Designing a minibinder against ribosomal protein eL22

A tryptophan in a loop was the most distinctive residue of the site on this target, the large ribosomal subunit protein eL22. An 88-residue helical minibinder was edited against it, and each variant was compared with the baseline, meaning the best design up to that point. All structures here were modeled, so every effect on binding is a prediction rather than a measurement.

Target sequence: MAPVKSKKASKKKSTLTFNIDCTHPVEDGIMKVDDLKNFLLSKIKVNNKLNNLDQITLEAAKNKISLVSEKPFSKRYLKYLTKKYLKKNNLRDWLRVVASSHTDYELRYFQINNDDDEENDDNE

Starting binder: SLEELEEEGMDEEQRKAFQTLKLWMIILRRLMERRAGGSEAEARRVERVLEEAYREAVEIIRRARSAEEALRQIKRLLYRAEREFERQ

Here is the predicted structure of the unmutated complex.
């Protein structure tokens, strides 16, 4: 019985994809998606010395960031880094990183004390 | 321009706060314009609120001991302005 060769492009098991939708702040002219992409590239490399960046692809298109990883990668880690970007650029008080699906985030403007309750910390 | 004159009189800490203020004024305008009605009276109200907030924020920058303290006070000012605008 010969070994079965599966295609290397099996997306079900070996590839993780996460997205960040930055449409609102980019259209309002208060941030650029390429700036966020460059920030993530620099911080993932610094924070993941054991990870090989050759296994992670970041693309910026249509005001969205797509991260494709061939290795285990935490969606929560991506949220943490995105929040750090917002803080560094003085946008944290106005924008929240909101999960729009189990694989996606969206940057939404802060709403007054009503229903913005996605509390996260940067301890983890 | 008026911004250029204000910026020339500022030290480096004040300039940092001023650059952030310019960014935050763009955000506040967008937030208020989304809530405003389409009438000219509402547009004038948006401009009045923005002008008052800007003037007060510049004064905060000139008197504050640091950019961090200035921005904390400016954040409270802009949140209050947005909340008061929405309550109308």

That tryptophan, Trp94, offered a hydrophobic surface together with the target's Ile30, Leu91 and Tyr109. The site also included the acidic Asp28 and Asp93, the polar Asn90 and the nonpolar Ile112. The binder faced them with helices 2 and 4.

Variant 1. The binder received two edits, Arg30 to Asp in helix 2 and Lys75 to Val in helix 4. The old residues had formed salt bridges with target Asp28 and Asp93, respectively. The pair was predicted to destabilize the complex severely, and no reliable binding pose emerged. Losing positive partners for the target's aspartates was the likely cause, though the edits could not be judged separately here.

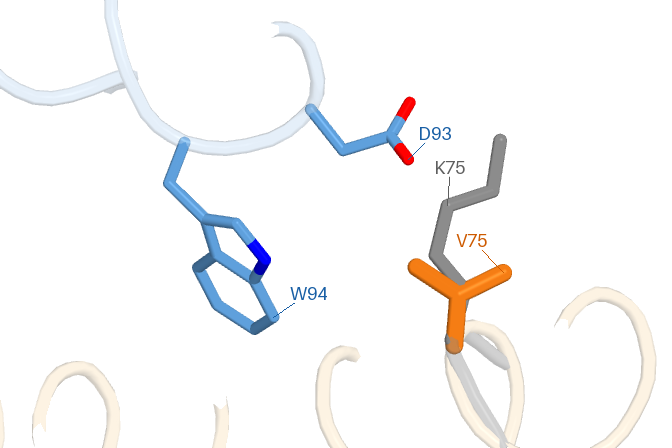
Lys75 to Val near target Asp93 and Trp94, laid onto the earlier design's pose, with the old side chain gray, the new one orange and target residues blue. These views use one predicted model apiece and draw its polar contacts as dashes; the discussion ignores those that don't recur across predictions.

Variant 2. Binder Trp24 to Thr was combined with Glu82 to Leu. Trp24, in helix 2, had hydrogen-bonded to the backbone of target Asn90 and rested against Trp94, while Glu82, in helix 4, had touched target Ile112. The variant ranked far lower and could not be placed with confidence. Threonine was probably too small to replace an indole ring, but either edit could have contributed.

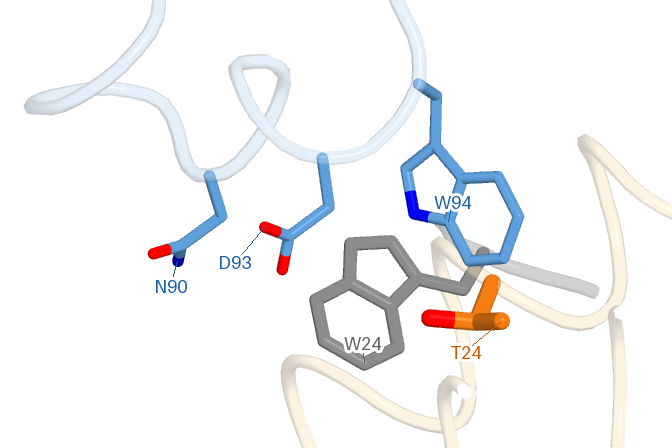
Trp24 to Thr, with target Asn90, Asp93 and Trp94.

Variant 3. The edit Arg83 to Trp replaced a residue of binder helix 4 that had leaned on target Ile112. It was predicted to be deleterious. The tryptophan touched target Asn113 instead, suggesting that a rigid ring could not settle where the flexible arginine had been.

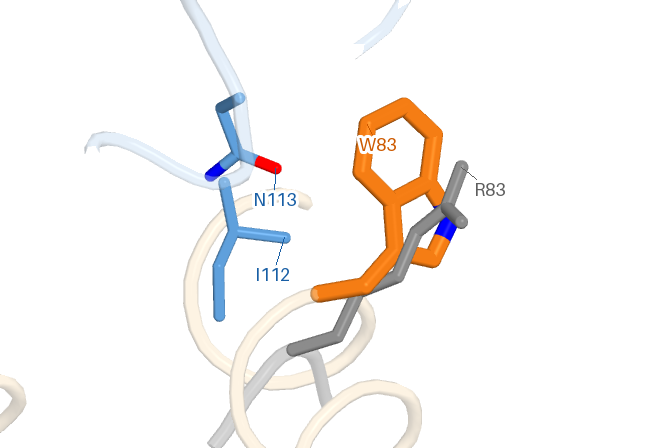
Arg83 to Trp, with target Ile112 and Asn113.

Variant 4. In binder helix 2, Ile27 to Arg changed a side chain nestled among target Ile30, Trp94 and Tyr109. This design was predicted to bind far worse, and its position on the target was uncertain. A long, charged residue presumably fitted poorly among hydrophobic neighbors, which offer little compensation for stripping water from a charge.

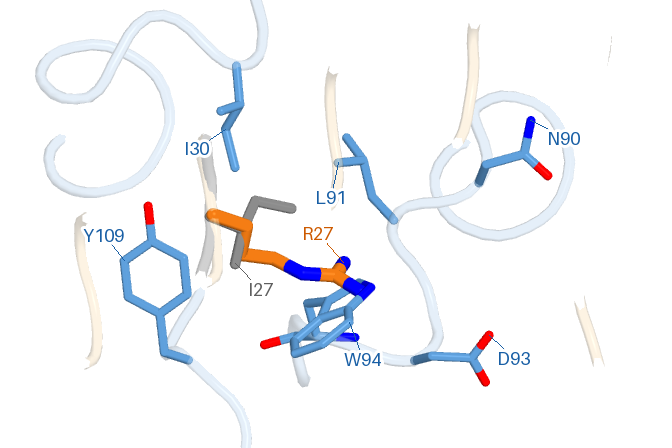
Ile27 to Arg, laid onto the earlier pose, near target Ile30, Leu91, Trp94 and Tyr109.

Variant 5. Binder Arg30 to Asp was made alone, removing the arginine that had paired with target Asp28. The result ranked far below the baseline, with no dependable pose. This edit was therefore sufficient for a large predicted loss, probably because it turned attraction to Asp28 into repulsion between like charges.

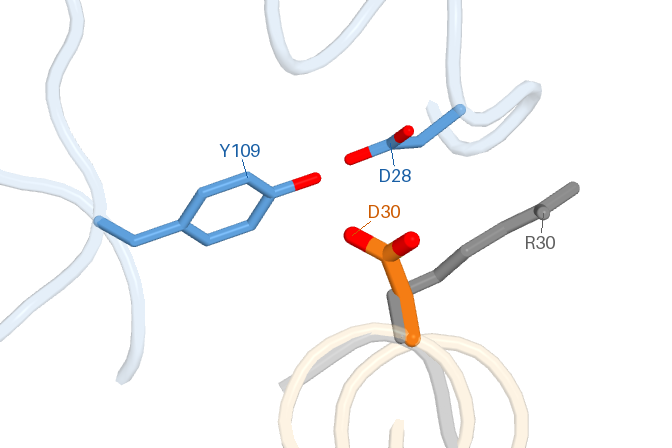
Arg30 to Asp, laid onto the earlier pose, near target Asp28 and Tyr109.

Variant 6. Ile27 to Thr altered the binder's contact with target Ile30, Trp94 and Tyr109. It was predicted to be strongly deleterious, leaving the arrangement of the complex unresolved. Threonine branches near the backbone as isoleucine does, but it is shorter and carries a hydroxyl, which likely suited this oily patch poorly.

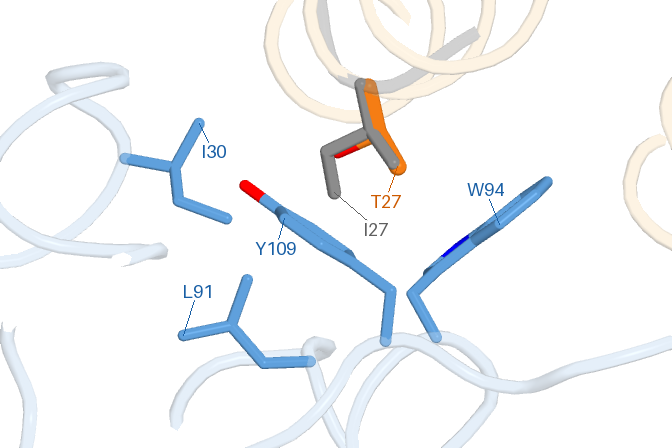
Ile27 to Thr, laid onto the earlier pose, beside target Ile30, Leu91, Trp94 and Tyr109.

Variant 7. Binder Ile27 to Val trimmed one carbon from the side chain that met target Ile30, Trp94 and Tyr109. The variant ranked lower, though by less than the threonine variant had. Valine still reached the same target residues. Staying nonpolar apparently preserved the pose, while isoleucine's extra carbon probably filled the space more snugly.

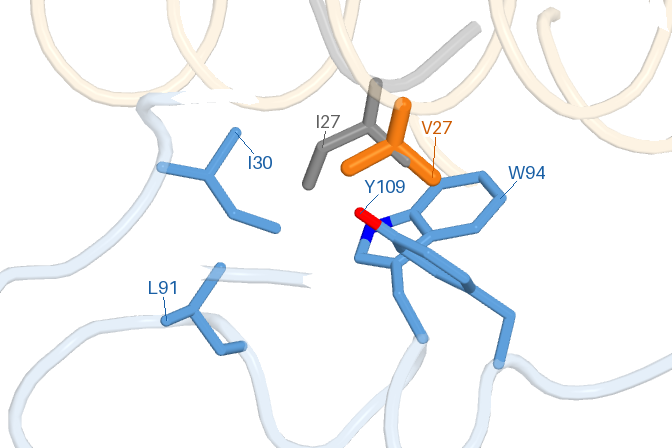
Ile27 to Val, with target Ile30, Leu91, Trp94 and Tyr109.

Variant 8. Ile27 to Ser put a small polar residue where the binder had touched target Ile30, Trp94 and Tyr109. Predicted binding was far worse, and the model gave no trustworthy placement. Taken with arginine, threonine and valine, this suggested that the position needed both hydrophobic character and enough bulk.

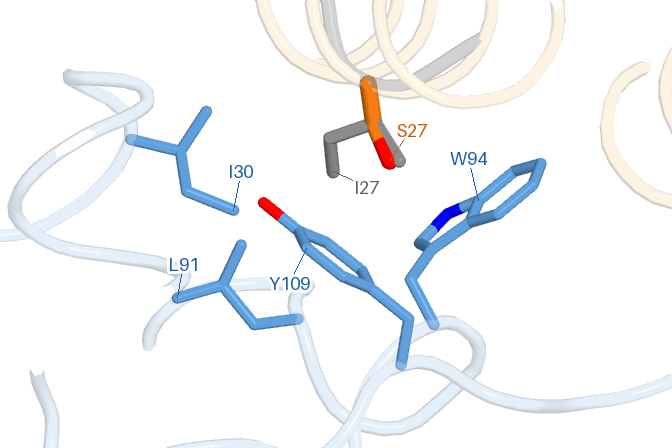
Ile27 to Ser, laid onto the earlier pose, among target Ile30, Leu91, Trp94 and Tyr109.

Variant 9. Binder Trp24 to Ile came with Tyr79 to Trp. Both old residues had touched target Trp94. Trp24 had also hydrogen-bonded to the target backbone at Asn90, and Tyr79, in helix 4, had done so at Asp93 while contacting target Phe110. The edits were predicted to destabilize the complex greatly, and no credible pose remained. Disrupted ring packing and backbone bonds were plausible causes, but neither edit could be singled out.

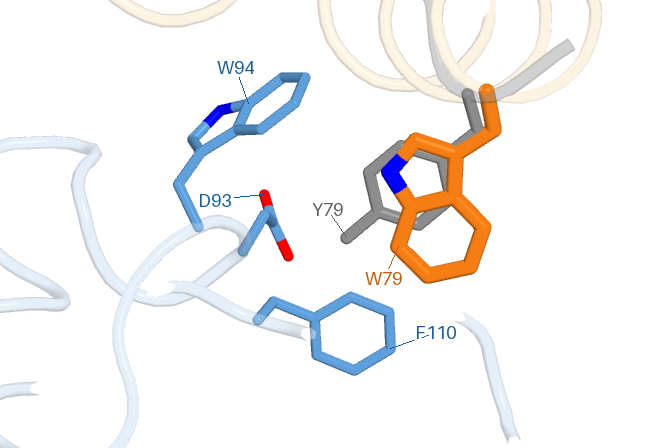
Tyr79 to Trp, laid onto the earlier pose, near target Asp93, Trp94 and Phe110.

Variant 10. In binder helix 2, Ile26 to Lys replaced a residue that had rested on target Ile30. The edit was predicted to be beneficial and was carried into the new baseline. Lysine kept the Ile30 contact and added a hydrogen bond to the backbone of target Gly29. Its hydrocarbon stem probably stood in for isoleucine while its amino group reached a polar partner.

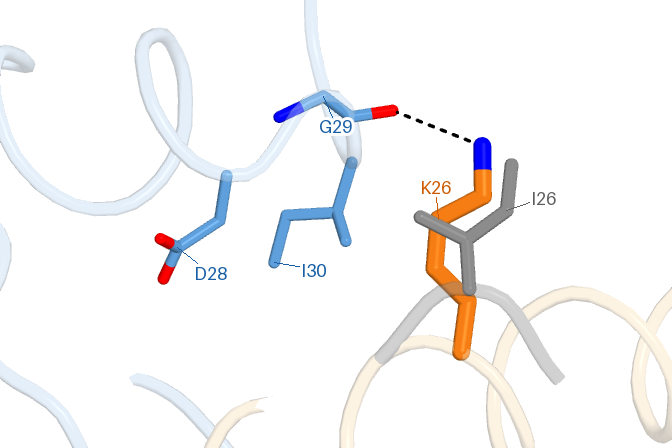
Ile26 to Lys, with target Asp28, Gly29 and Ile30.

Variant 11. Binder Arg83 to Lys exchanged one positive residue for another where, in the current baseline, arginine formed a salt bridge with target Asp115. The variant was predicted to bind worse. Lysine found no lasting partner, and binder Tyr79 lost its contact with target Trp94. As tryptophan had also ranked lower here, arginine's reach and broad charged tip seemed to matter beyond charge or size alone.

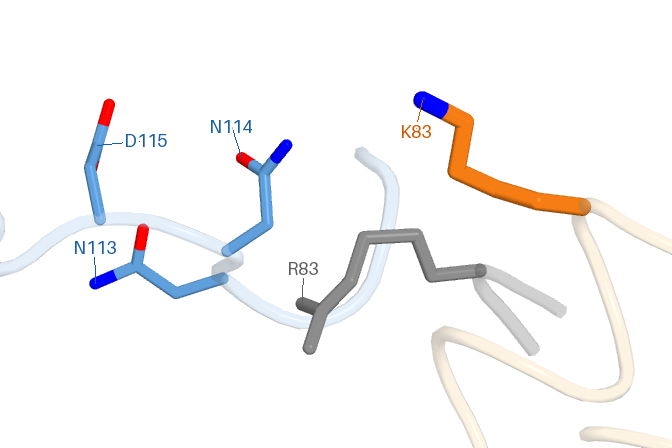
Arg83 to Lys, with target Asn113, Asn114 and Asp115.

Variant 12. Binder Thr20 to Val was paired with Glu82 to Leu. Thr20, in helix 2, had touched and hydrogen-bonded to target Asn90, and Glu82 had lain against target Ile112. Together the edits were predicted to stabilize the complex, and both joined the baseline. Each new residue kept its predecessor's neighbor, although valine gave up the hydrogen bond. Leucine plausibly matched the nonpolar Ile112 better than glutamate had, but neither edit was tested alone. Its presence here also pointed to Trp24 to Thr as the likelier problem in variant 2.

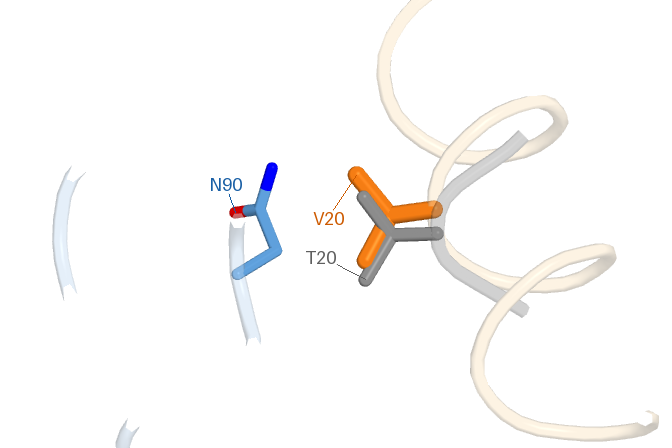
Thr20 to Val, with target Asn90.

Variant 13. Val49 to Ala shortened a residue in binder helix 3 that made no persistent contact with the target. The edit was predicted to be neutral and was not kept. Alanine likewise stayed off the interface, which probably explained the lack of effect.

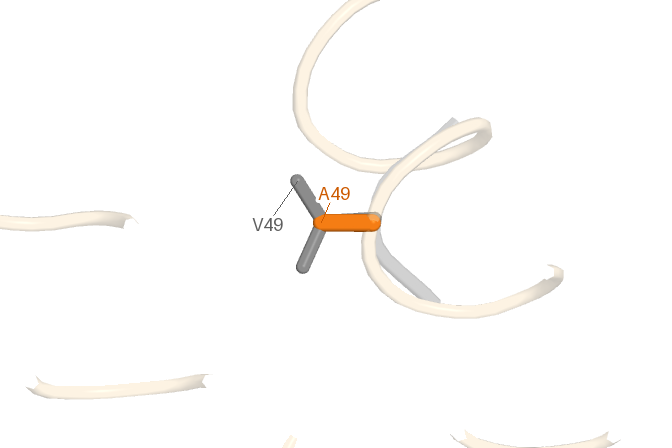
Val49 to Ala, with no target residue close enough to draw.

Variant 14. Ala64 to Ser added a hydroxyl in a binder loop, at a position with no regular target partner. This variant ranked about level with the baseline, which stayed unchanged. Serine did not engage the target either, and the loop seemed to tolerate the small change.

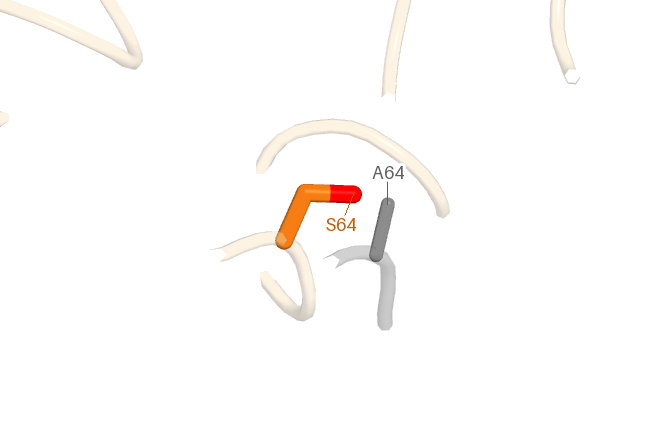
Ala64 to Ser, with no target residue within drawing range.

Variant 15. Binder Trp24 to Gln removed the ring that had lain against target Trp94 and bonded to the Asn90 backbone. The predicted effect was strongly deleterious. Glutamine nevertheless kept both interactions and even added a hydrogen bond to Trp94. Elsewhere, binder Leu23 lost contact with target Ile30, and binder Tyr79 with target Ile112. The broad indole surface apparently helped seat the binder in a way that hydrogen bonding could not replace, consistent with the earlier variants carrying threonine or isoleucine here.

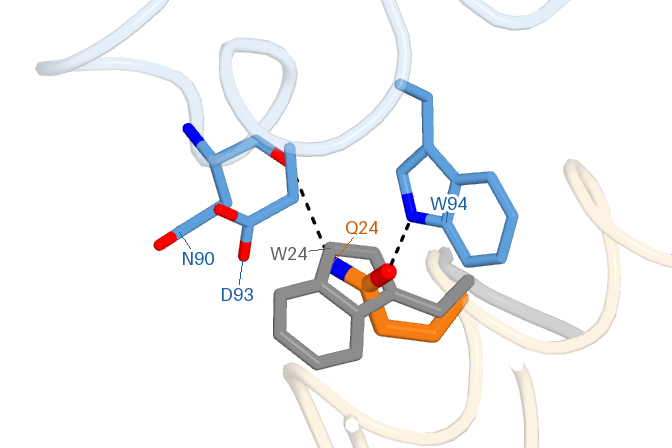
Trp24 to Gln, with target Asn90, Asp93 and Trp94.

Variant 16. Binder Ala64 to Ser was combined with Lys75 to Pro. Ala64 had been off the interface, whereas Lys75 had formed a salt bridge with target Asp93. The combination ranked lower. Proline still touched Asp93 but could not pair with its charge, and serine remained unengaged. Since the serine edit alone had been neutral, proline was the probable cause, through the lost salt bridge and perhaps strain in helix 4.

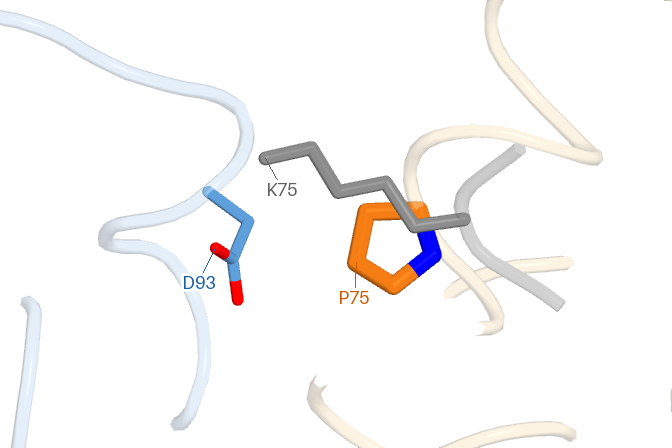
Lys75 to Pro, with target Asp93.

Variant 17. Binder Arg35 to Glu accompanied Lys75 to Pro. Arg35, in helix 2, had lacked a consistent target contact, while Lys75 had paired with target Asp93. The design was predicted to bind far worse. Proline again touched Asp93 without a salt bridge, and target Asn90 gained packing from binder Trp24 but lost it from Leu23. The steeper drop than in variant 16 suggested an added cost from the charge reversal, though Glu35 had no direct target contacts to explain it.

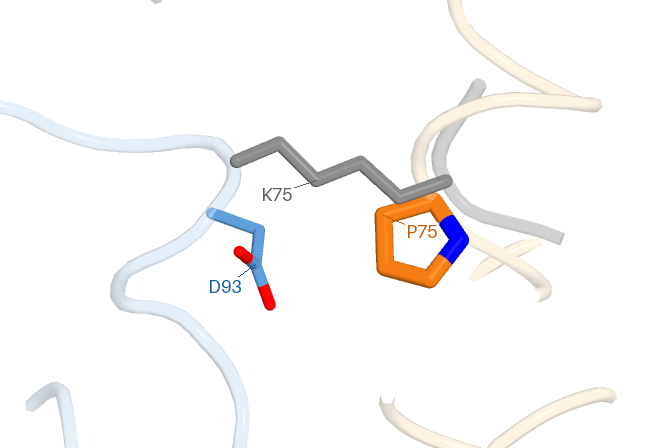
Lys75 to Pro in this variant, beside target Asp93.

Variant 18. Binder Tyr79 to Phe removed the hydroxyl from a residue that had hydrogen-bonded to the backbone of target Asp93 and touched Trp94 and Ile112. The edit was predicted to destabilize the complex. Phenylalanine lay against Asp93 and Trp94, but the hydrogen bond and the Ile112 contact were gone. The hydroxyl had probably served to anchor and orient the ring.

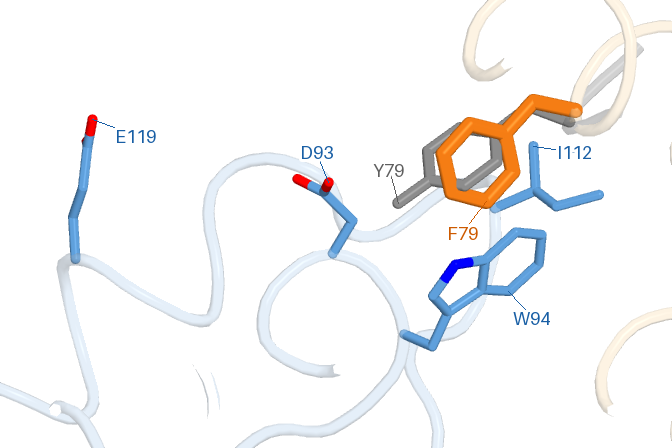
Tyr79 to Phe, with target Asp93, Trp94, Ile112 and Glu119.

Variant 19. In binder helix 2, Leu23 to Met changed a residue that had fitted against target Ile30, Asn90 and Leu91. The variant ranked far lower. Methionine held no stable contact with the target, and binder Tyr79 lost its bond to the backbone of target Asp93. Both side chains are hydrophobic, so leucine's branched shape was probably what had helped position the binder.

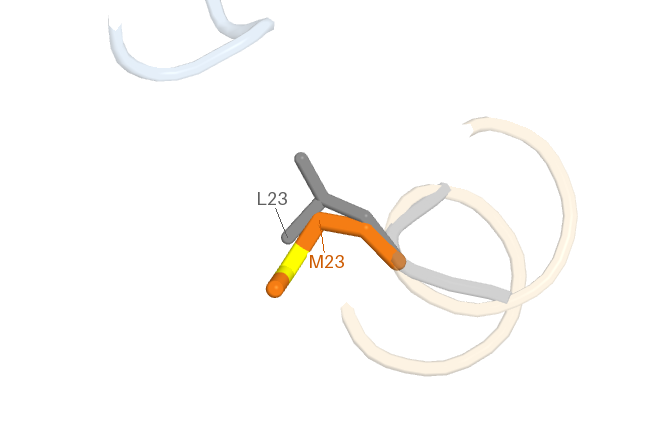
Leu23 to Met, with the old binder laid onto the new pose and no target residue close enough to draw.

The best design overall was variant 12, which carried Thr20 to Val, Ile26 to Lys and Glu82 to Leu. It ranked far higher than the starting binder, and its interface was predicted with confidence.

Final binder: SLEELEEEGMDEEQRKAFQVLKLWMKILRRLMERRAGGSEAEARRVERVLEEAYREAVEIIRRARSAEEALRQIKRLLYRALREFERQ

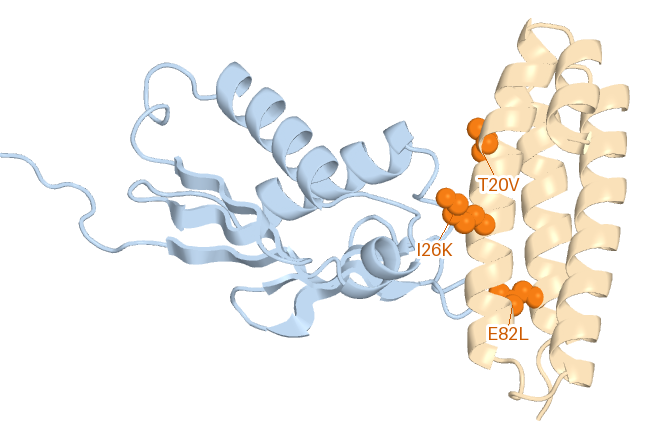
The whole final complex, with the target pale blue, the binder pale orange and the side chains that differ from the start as orange spheres.

The predictions favored a closely fitted hydrophobic center. Binder Trp24, Ile27, Leu31, Leu78 and Tyr79 gathered around target Trp94, while binder Leu23 covered target Ile30, Asn90 and Leu91. Among the residues tried, the binder did best with leucine at 23, isoleucine at 27, and rings able to hydrogen-bond to the target backbone: tryptophan at 24 and tyrosine at 79. Leu31 and Leu78 were never varied.

Around that center, the predictions favored positive side chains facing the target's acids, with binder Arg30 and the untested Arg34 near Asp28, and binder Lys75 near Asp93. Arginine was preferred at binder position 83 and lysine at 26, although the lysine's bond to target Gly29 was absent from the final model. Valine at 20 and leucine at 82 were favored as a pair. The changes to avoid, by these predictions, were smaller or polar residues at 24 and 27, an acid at 30, proline at 75 (especially with glutamate at 35), and seemingly mild swaps that sacrificed leucine's shape at 23, tyrosine's hydroxyl at 79 or arginine's reach at 83.